Target, a DUF1292 domain-containing protein from Paenibacillus: MSVVVTEAAMRRDEEGNYVGRTVFSLEGHAASYEITFFSKKGKEWDYSLSFAGESGSEEQFLELDSRLEEDDDLFDQLLDAALDAEG

Starting nanobody binder, numbered sequentially: EVQLVESGGRLVRTGGSLRLSCAASGFTFGISIAGWFRQAPGKEREVVAAIWSSDGYTWHADFVKGRFTISRDNAKNTVYLQMNSLKPEDTAVYYCAASEGEGRRYSFKYWGQGTQVTVSS

Modelled complex:
């Protein structure tokens, strides 16, 4: 599945805690998405998925949200985009 | 069943203060992280603040730093957002959301229904 990242950011505080985001689109999906990342010390990650603009297909959203919990490669790709953009 | 219920939203004047509450119930493994999000009409939802259950560490978005404070009362299983120095730009529906579990990763899949905050000039 082809992923196109259009925005990415990550902020780290002085204690090593992270909040970041990646805006992206997927081949075959009607809408673009935003994923927001949250982590203590960069070891465990929680995330929130939303549409990046106009709402798209709820079926596609739920499928993606479920996939993000289990597909390490997809999750890491989106997370690495945000980490590489750390400013 | 898992529930998050927000309360406390109302009309308030510019410069005023307001405290939002989010009562949590029905979680099996407890909350890993809780957060406040907001969405103004015609705008995308945005994260306002977050609090980690493990040590109570907090994070606040730059646009609210110094004005808003997230906190938690573990005994009441309730998350708060203290909002000071309110501006008309803070007008939005405020949502409480939470992630459950620990280990690898979990989505913020539990959301409240939202509470309206309106800041008049």

All structures and binding outcomes here are computational predictions, and none has been measured.

## Mutant 1

Binder Ile33, in CDR1, rests against target Phe38 and Asp46. What does p.Ile33Val do?

Result: The mutant ranks lower than the start, with no reliable pose. Valine is one carbon smaller and may fill this space less well.

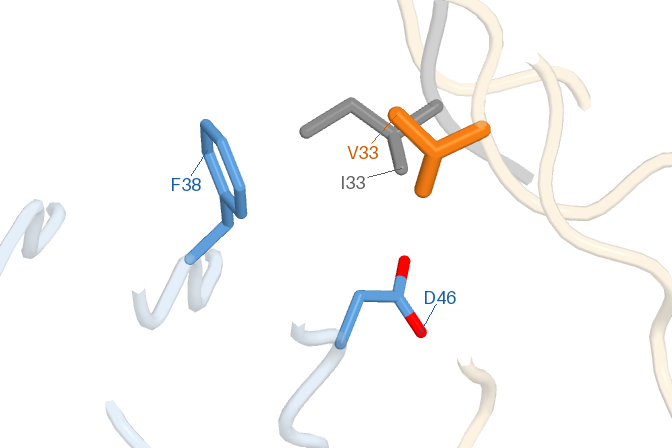
The p.Ile33Val change by target Phe38 and Asp46, with the old side chain gray, the new orange and target residues blue. Throughout, dashed lines are the polar contacts of just the one model drawn; the text goes by what most predictions agree on, which may be fewer bonds.

## Mutant 2

Binder Tyr57 and Ser99 hydrogen-bond to target Asp13 and Asp46 respectively, Arg105 pairs with target Asp72, and Phe108 lies against target Phe38. How do p.Tyr57Pro, p.Ser99Met, p.Arg105Gln and p.Phe108Leu fare together?

Result: They underperform the start in silico. Losing hydroxyls, a charge and aromatic rings at once leaves the cause unresolved.

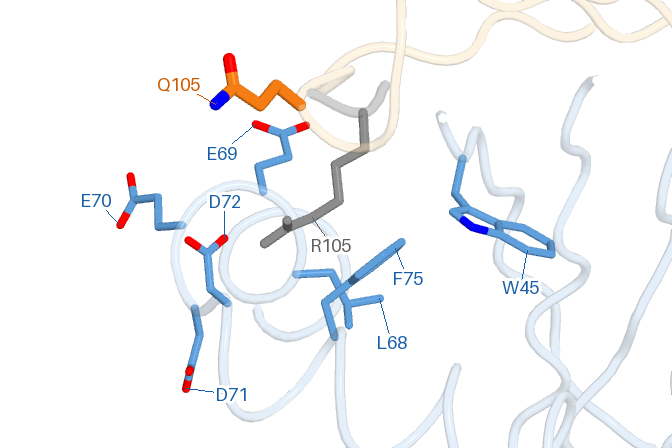
The p.Arg105Gln change near target Leu68, Asp72 and Phe75.

## Mutant 3

Binder Ser32 and the Tyr106 backbone hydrogen-bond to target Asp46, while Arg104 and Arg105 form salt bridges with target Asp72. What follows from p.Ser32Phe, p.Arg104Tyr, p.Arg105Trp and p.Tyr106Ala?

Result: By the model, binding is less likely than for the start. Removing both positive partners of target Asp72 may contribute.

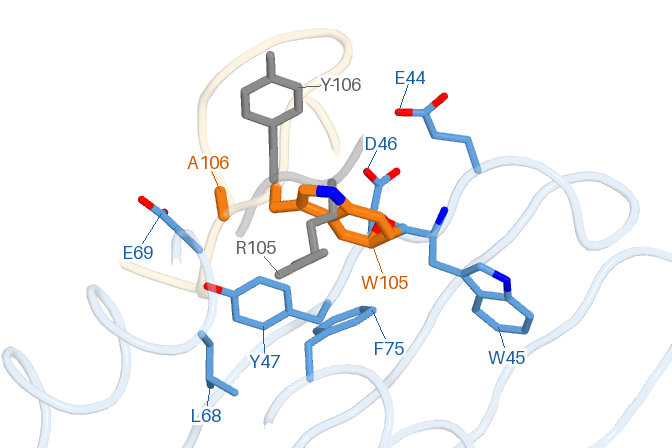
Changes p.Arg105Trp and p.Tyr106Ala near target Asp46, Tyr47 and Phe75.

## Mutant 4

In CDR3, binder Arg105 hydrogen-bonds to the backbone of target Leu68 and Asp71, and Phe108 contacts target Phe38 and Tyr47. What happens with p.Arg105Asn and p.Phe108His?

Result: The pair is predicted to be damaging. Asparagine may lack the reach, or histidine may be too polar for this aromatic patch.

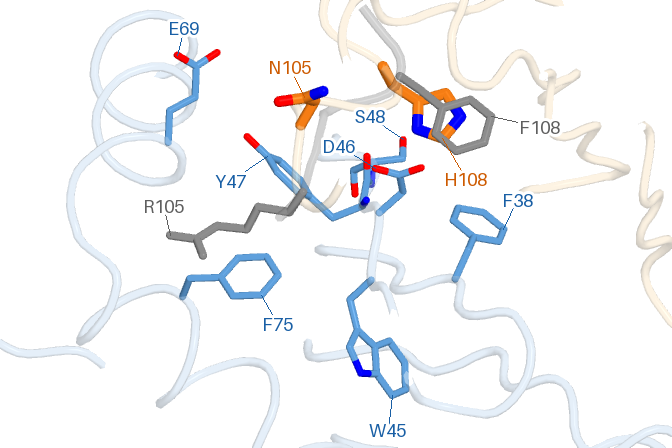
Changes p.Phe108His and p.Arg105Asn near target Phe38, Tyr47 and Phe75.

## Mutant 5

Binder Ser99 hydrogen-bonds to target Asp46, and Arg105 leans on target Phe75. Do p.Ser99Arg and p.Arg105Tyr suit these neighbors?

Result: This mutant ranks below the start. Arginine could crowd a site that fits serine, and tyrosine cannot keep the salt bridge to target Asp72.

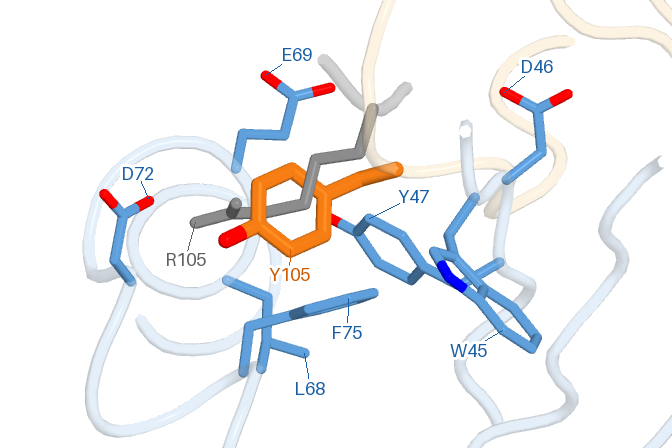
The p.Arg105Tyr change, overlaid on the earlier pose, near target Asp72 and Phe75.

## Mutant 6

Binder Tyr57, in CDR2, touches target Asp13, Glu15, Asn17 and Lys40, while Ser99 meets target Asp46. What about p.Tyr57Trp with p.Ser99Arg?

Result: The combination underperforms the start in silico. Both changes replace a hydrogen-bonding hydroxyl with more bulk, which may fit poorly.

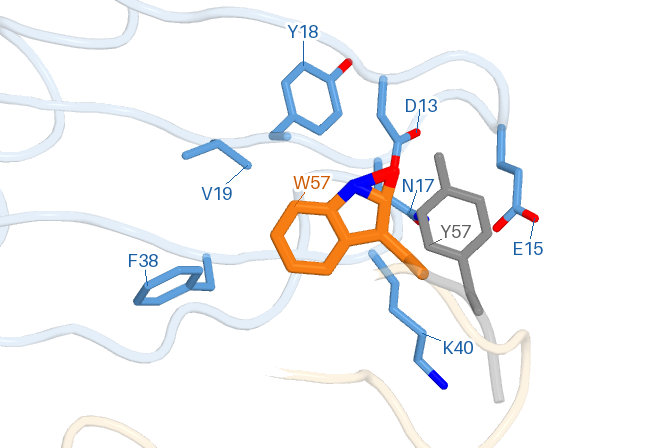
The p.Tyr57Trp change near target Asp13, Glu15 and Lys40.

## Mutant 7

Binder Trp52 covers target Phe38 through Lys40, and binder Trp59, Ser99 and Ser107 meet target Val19, Asp46 and Tyr47 respectively. Where do p.Trp52Leu, p.Trp59His, p.Ser99Asn and p.Ser107Phe place the design?

Result: It ranks lower than the start. Shrinking both tryptophans plausibly costs packing surface, though no change is isolated.

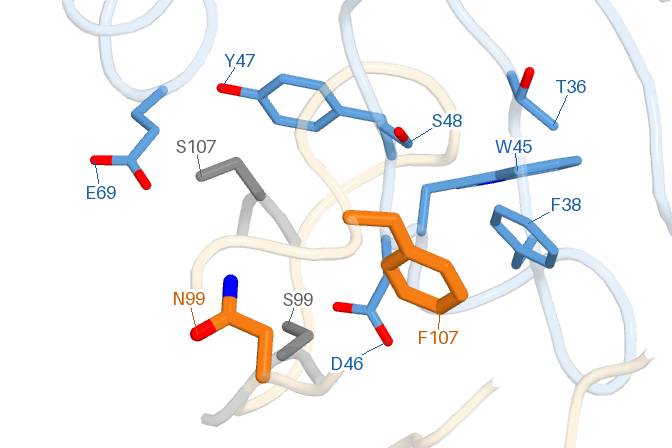
Changes p.Ser107Phe and p.Ser99Asn, overlaid on the earlier pose, near target Asp46 and Tyr47.

## Mutant 8

Binder Ser32 and Arg104 engage target Asp46 and Asp72 respectively. How do p.Ser32Trp and p.Arg104His compare?

Result: The model makes this mutant less likely to bind than the start. Tryptophan may be too large, and mostly neutral histidine is a poor salt-bridge partner.

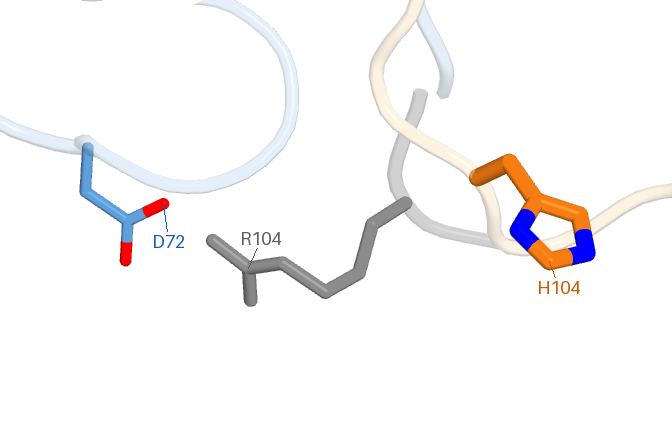
The p.Arg104His change, overlaid on the earlier pose, near target Asp72.

## Mutant 9

Binder Gly103, in CDR3, only grazes target Glu44. Does p.Gly103Asn matter?

Result: It is predicted to be damaging. The contacts do not explain why, but the loop may need glycine's flexibility.

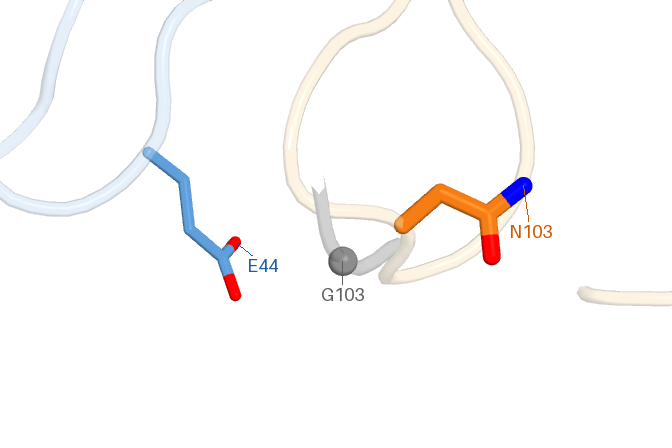
The p.Gly103Asn change beside target Glu44.

## Mutant 10

Binder Ile33 sits against target Phe38, and the Tyr106 backbone bonds to target Asp46 and Tyr47. What comes of p.Ile33Tyr and p.Tyr106Arg?

Result: The mutant ranks lower, so the start remains the best design so far. Like the preceding mutants, it cannot be placed reliably on the target, so crowding at position 33 is only a guess.

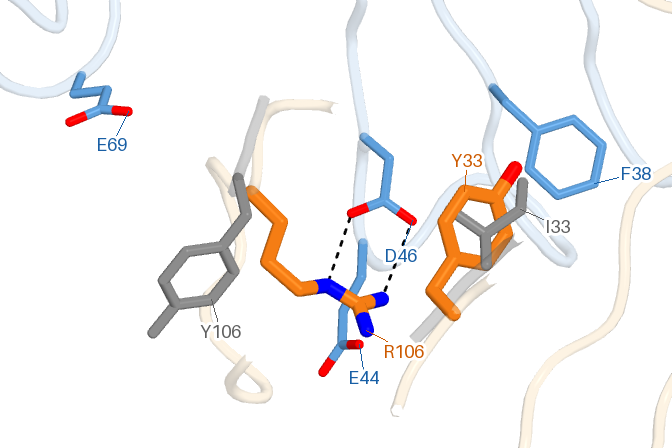
Changes p.Tyr106Arg and p.Ile33Tyr near target Phe38, Glu44 and Asp46.

## Mutant 11

Binder Arg104 pairs with target Asp72, and Ser107 touches target Tyr47. What if p.Arg104Tyr and p.Ser107Arg move the positive charge along CDR3?

Result: This outperforms the start in silico, and both changes carry forward. Tyr104 lies against target Phe75, hydrogen-bonds to target Asp76 and pairs backbones with target Trp45. Arg107 forms salt bridges with target Asp65 and Glu69. Either could help by complementing this acidic, partly aromatic surface.

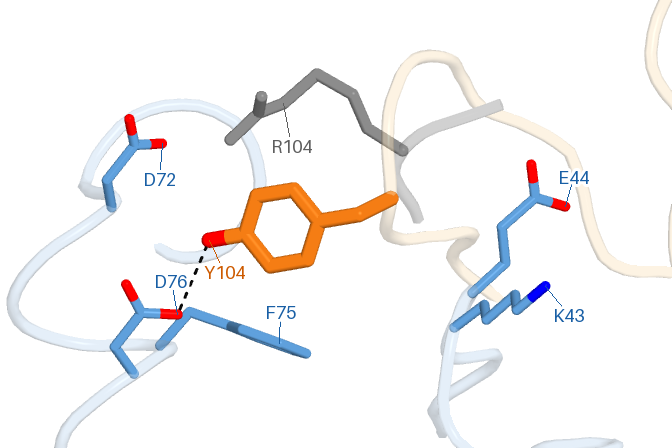
The p.Arg104Tyr change near target Asp72, Phe75 and Asp76.

## Mutant 12

Binder Asp55 forms a salt bridge with target Lys40, Trp59 contacts target Val19 and Phe38, and Gly103 and Tyr106 border target Glu44. How do p.Asp55Gln, p.Trp59Tyr, p.Gly103Ser and p.Tyr106His fare?

Result: The mutant ranks far below mutant 11 and has no dependable pose. Lost charge pairing, smaller rings or a stiffer loop could each contribute.

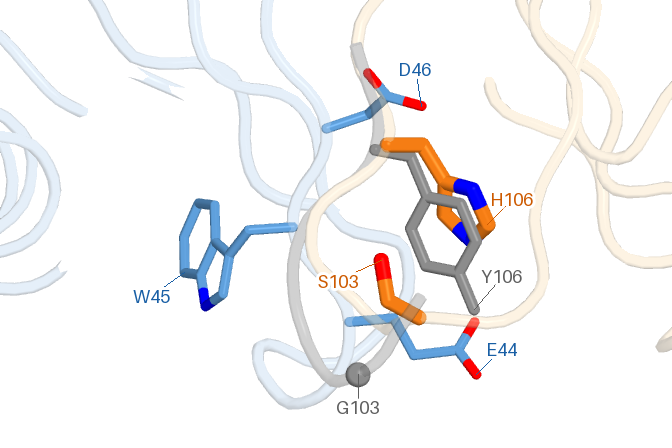
Changes p.Tyr106His and p.Gly103Ser near target Glu44, Trp45 and Asp46.

## Mutant 13

Binder Arg105 lies along target Tyr47 and Phe75, pairs with target Asp72 and bonds to the backbone of target Leu68 and Glu69. What does p.Arg105Met do?

Result: By the model, it is far less likely to bind than mutant 11. Methionine keeps a long, flexible chain, which suggests that arginine's charged, hydrogen-bonding tip is what matters.

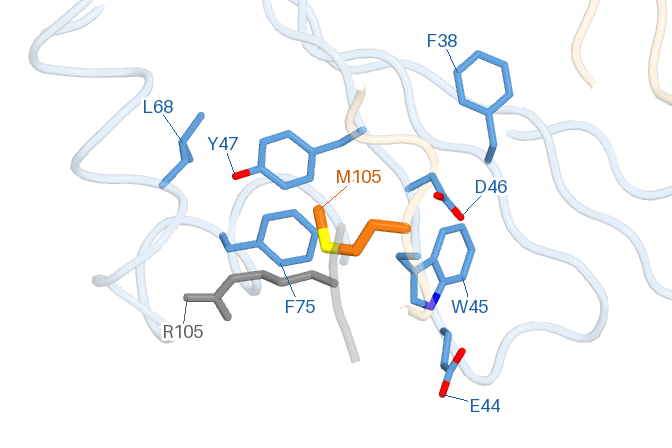
The p.Arg105Met change, overlaid on the earlier pose, near target Tyr47, Leu68 and Phe75.

## Mutant 14

Binder Ser32 and Gly103 adjoin target Asp46 and Glu44 respectively, Tyr104 meets target Phe75 and Asp76, and Arg107 pairs with target Asp65 and Glu69. What follows from p.Ser32Tyr, p.Gly103Ala, p.Tyr104Gly and p.Arg107His?

Result: The set is predicted to be severely damaging relative to mutant 11. It removes both newly gained side chains, probably among other costs.

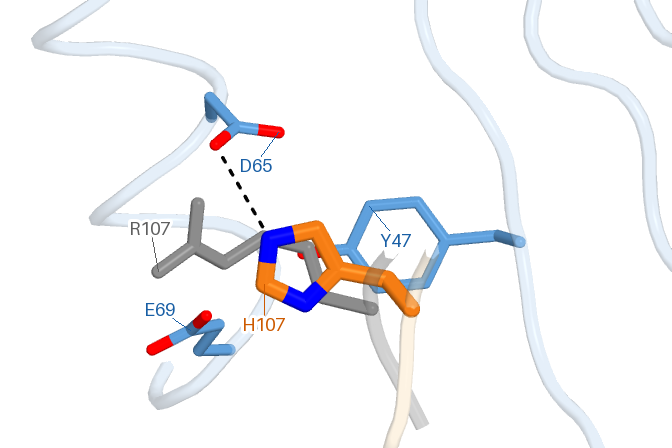
The p.Arg107His change near target Tyr47, Asp65 and Glu69.

## Mutant 15

Binder Ser32 hydrogen-bonds to target Asp46. How does p.Ser32His perform alone?

Result: It ranks far higher than mutant 11 and becomes the best design so far. His32 hydrogen-bonds to both target Glu44 and Asp46. Its compact ring, with two nitrogens and more reach than serine, likely suits this acidic patch.

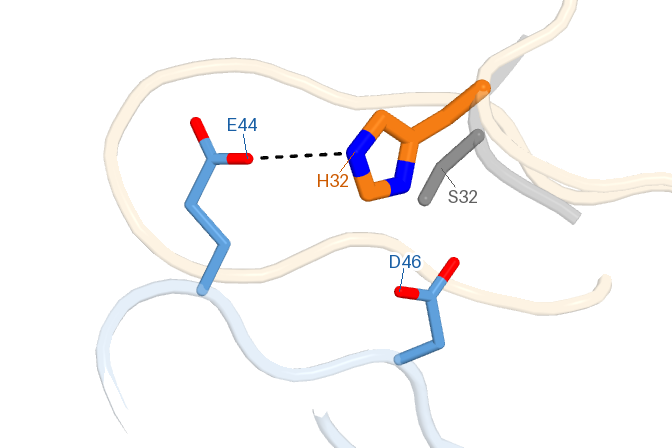
The p.Ser32His change beside target Glu44 and Asp46.

## Mutant 16

Binder Ile33 contacts target Phe38 and Asp46, Arg107 pairs with target Asp65 and Glu69, and Ser54 and Thr58 have no lasting target contact. What happens with p.Ile33Met, p.Ser54Asp, p.Thr58Pro and p.Arg107Ser?

Result: Together they are predicted to be advantageous over mutant 15, and all carry forward. Met33 rests on target Asp46, Asp54 brushes target Lys40, Ser107 touches target Tyr47, and Pro58 makes no steady contact. Binder Lys109 now pairs with target Glu69, perhaps compensating for Arg107. His32 loses its bond to target Glu44, so that bond appears dispensable. No single change can be credited.

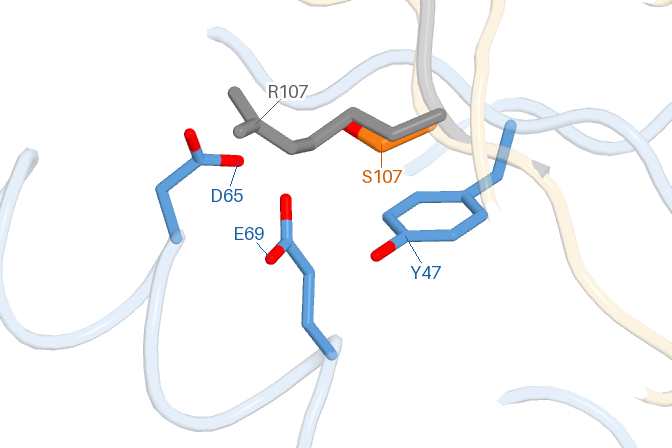
The p.Arg107Ser change near target Tyr47, Asp65 and Glu69.

## Mutant 17

Binder Glu100, in CDR3, has no persistent target contact. Does p.Glu100Ser shift the ranking?

Result: It is predicted to be tolerated, ranking about level with mutant 16, and is not kept. Serine also finds no steady partner, which may explain the indifference.

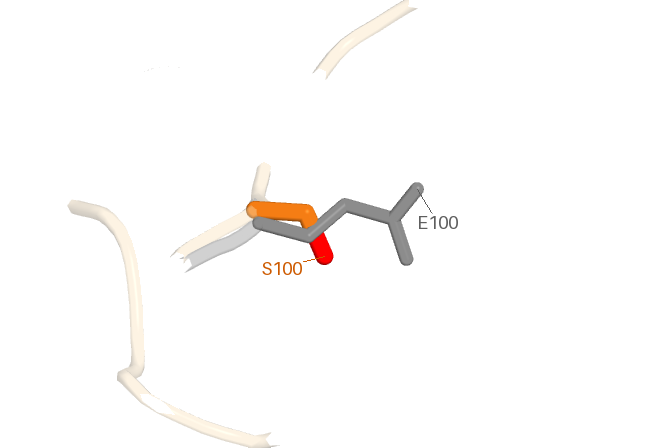
The p.Glu100Ser change, with no target residue close enough to draw.

## Mutant 18

Binder His32 hydrogen-bonds to target Asp46, while Phe108 sits against target Phe38 and Ser48. What do p.His32Phe and p.Phe108Arg bring?

Result: The mutant greatly underperforms mutant 16 in silico, without a trustworthy pose. Phenylalanine cannot make histidine's hydrogen bond, and arginine puts charge against an aromatic surface. Either may be responsible.

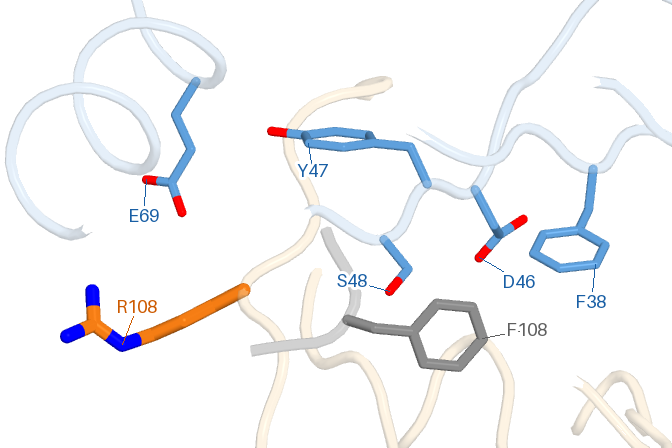
The p.Phe108Arg change, overlaid on the earlier pose, near target Phe38, Tyr47 and Ser48.

## The final design

Mutant 16 is the overall best, ranking far above the start with a confidently predicted interface. It carries p.Ser32His, p.Ile33Met, p.Ser54Asp, p.Thr58Pro and p.Arg104Tyr.

Final sequence: EVQLVESGGRLVRTGGSLRLSCAASGFTFGIHMAGWFRQAPGKEREVVAAIWSDDGYPWHADFVKGRFTISRDNAKNTVYLQMNSLKPEDTAVYYCAASEGEGYRYSFKYWGQGTQVTVSS

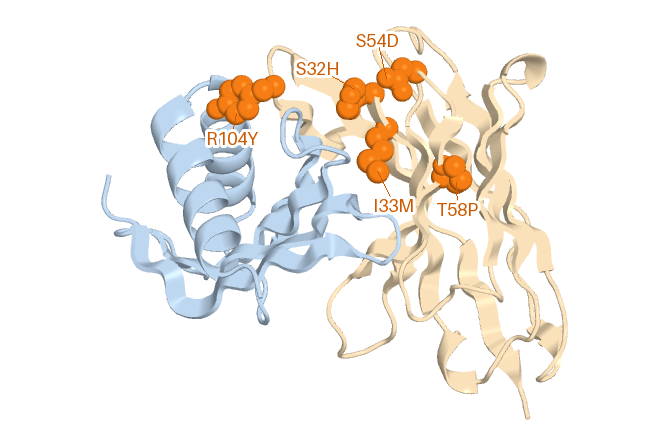
The final complex, target pale blue and binder pale orange, with side chains that differ from the start as orange spheres.

The predictions favor a CDR3 whose backbone at positions 104, 106 and 108 pairs with target Trp45 and Tyr47. Its preferred side chains are arginine at 105 for target Asp72 and nearby backbone, tyrosine at 104 for target Phe75 and Asp76, and phenylalanine at 108 for target Phe38.

Around target Asp46, they favor compact hydrogen-bonding groups, binder His32 most clearly and also Ser99, with isoleucine or methionine at 33. The higher-ranking designs also keep binder Trp52, Asp55 and Tyr57 around target Lys40, and Trp59 against target Val19.

Single changes argue against valine at binder position 33, asparagine at 103 and methionine at 105. Larger aromatics at 32, bulkier residues at 99 and replacements for Phe108 also look unfavorable, though they appear only alongside other changes.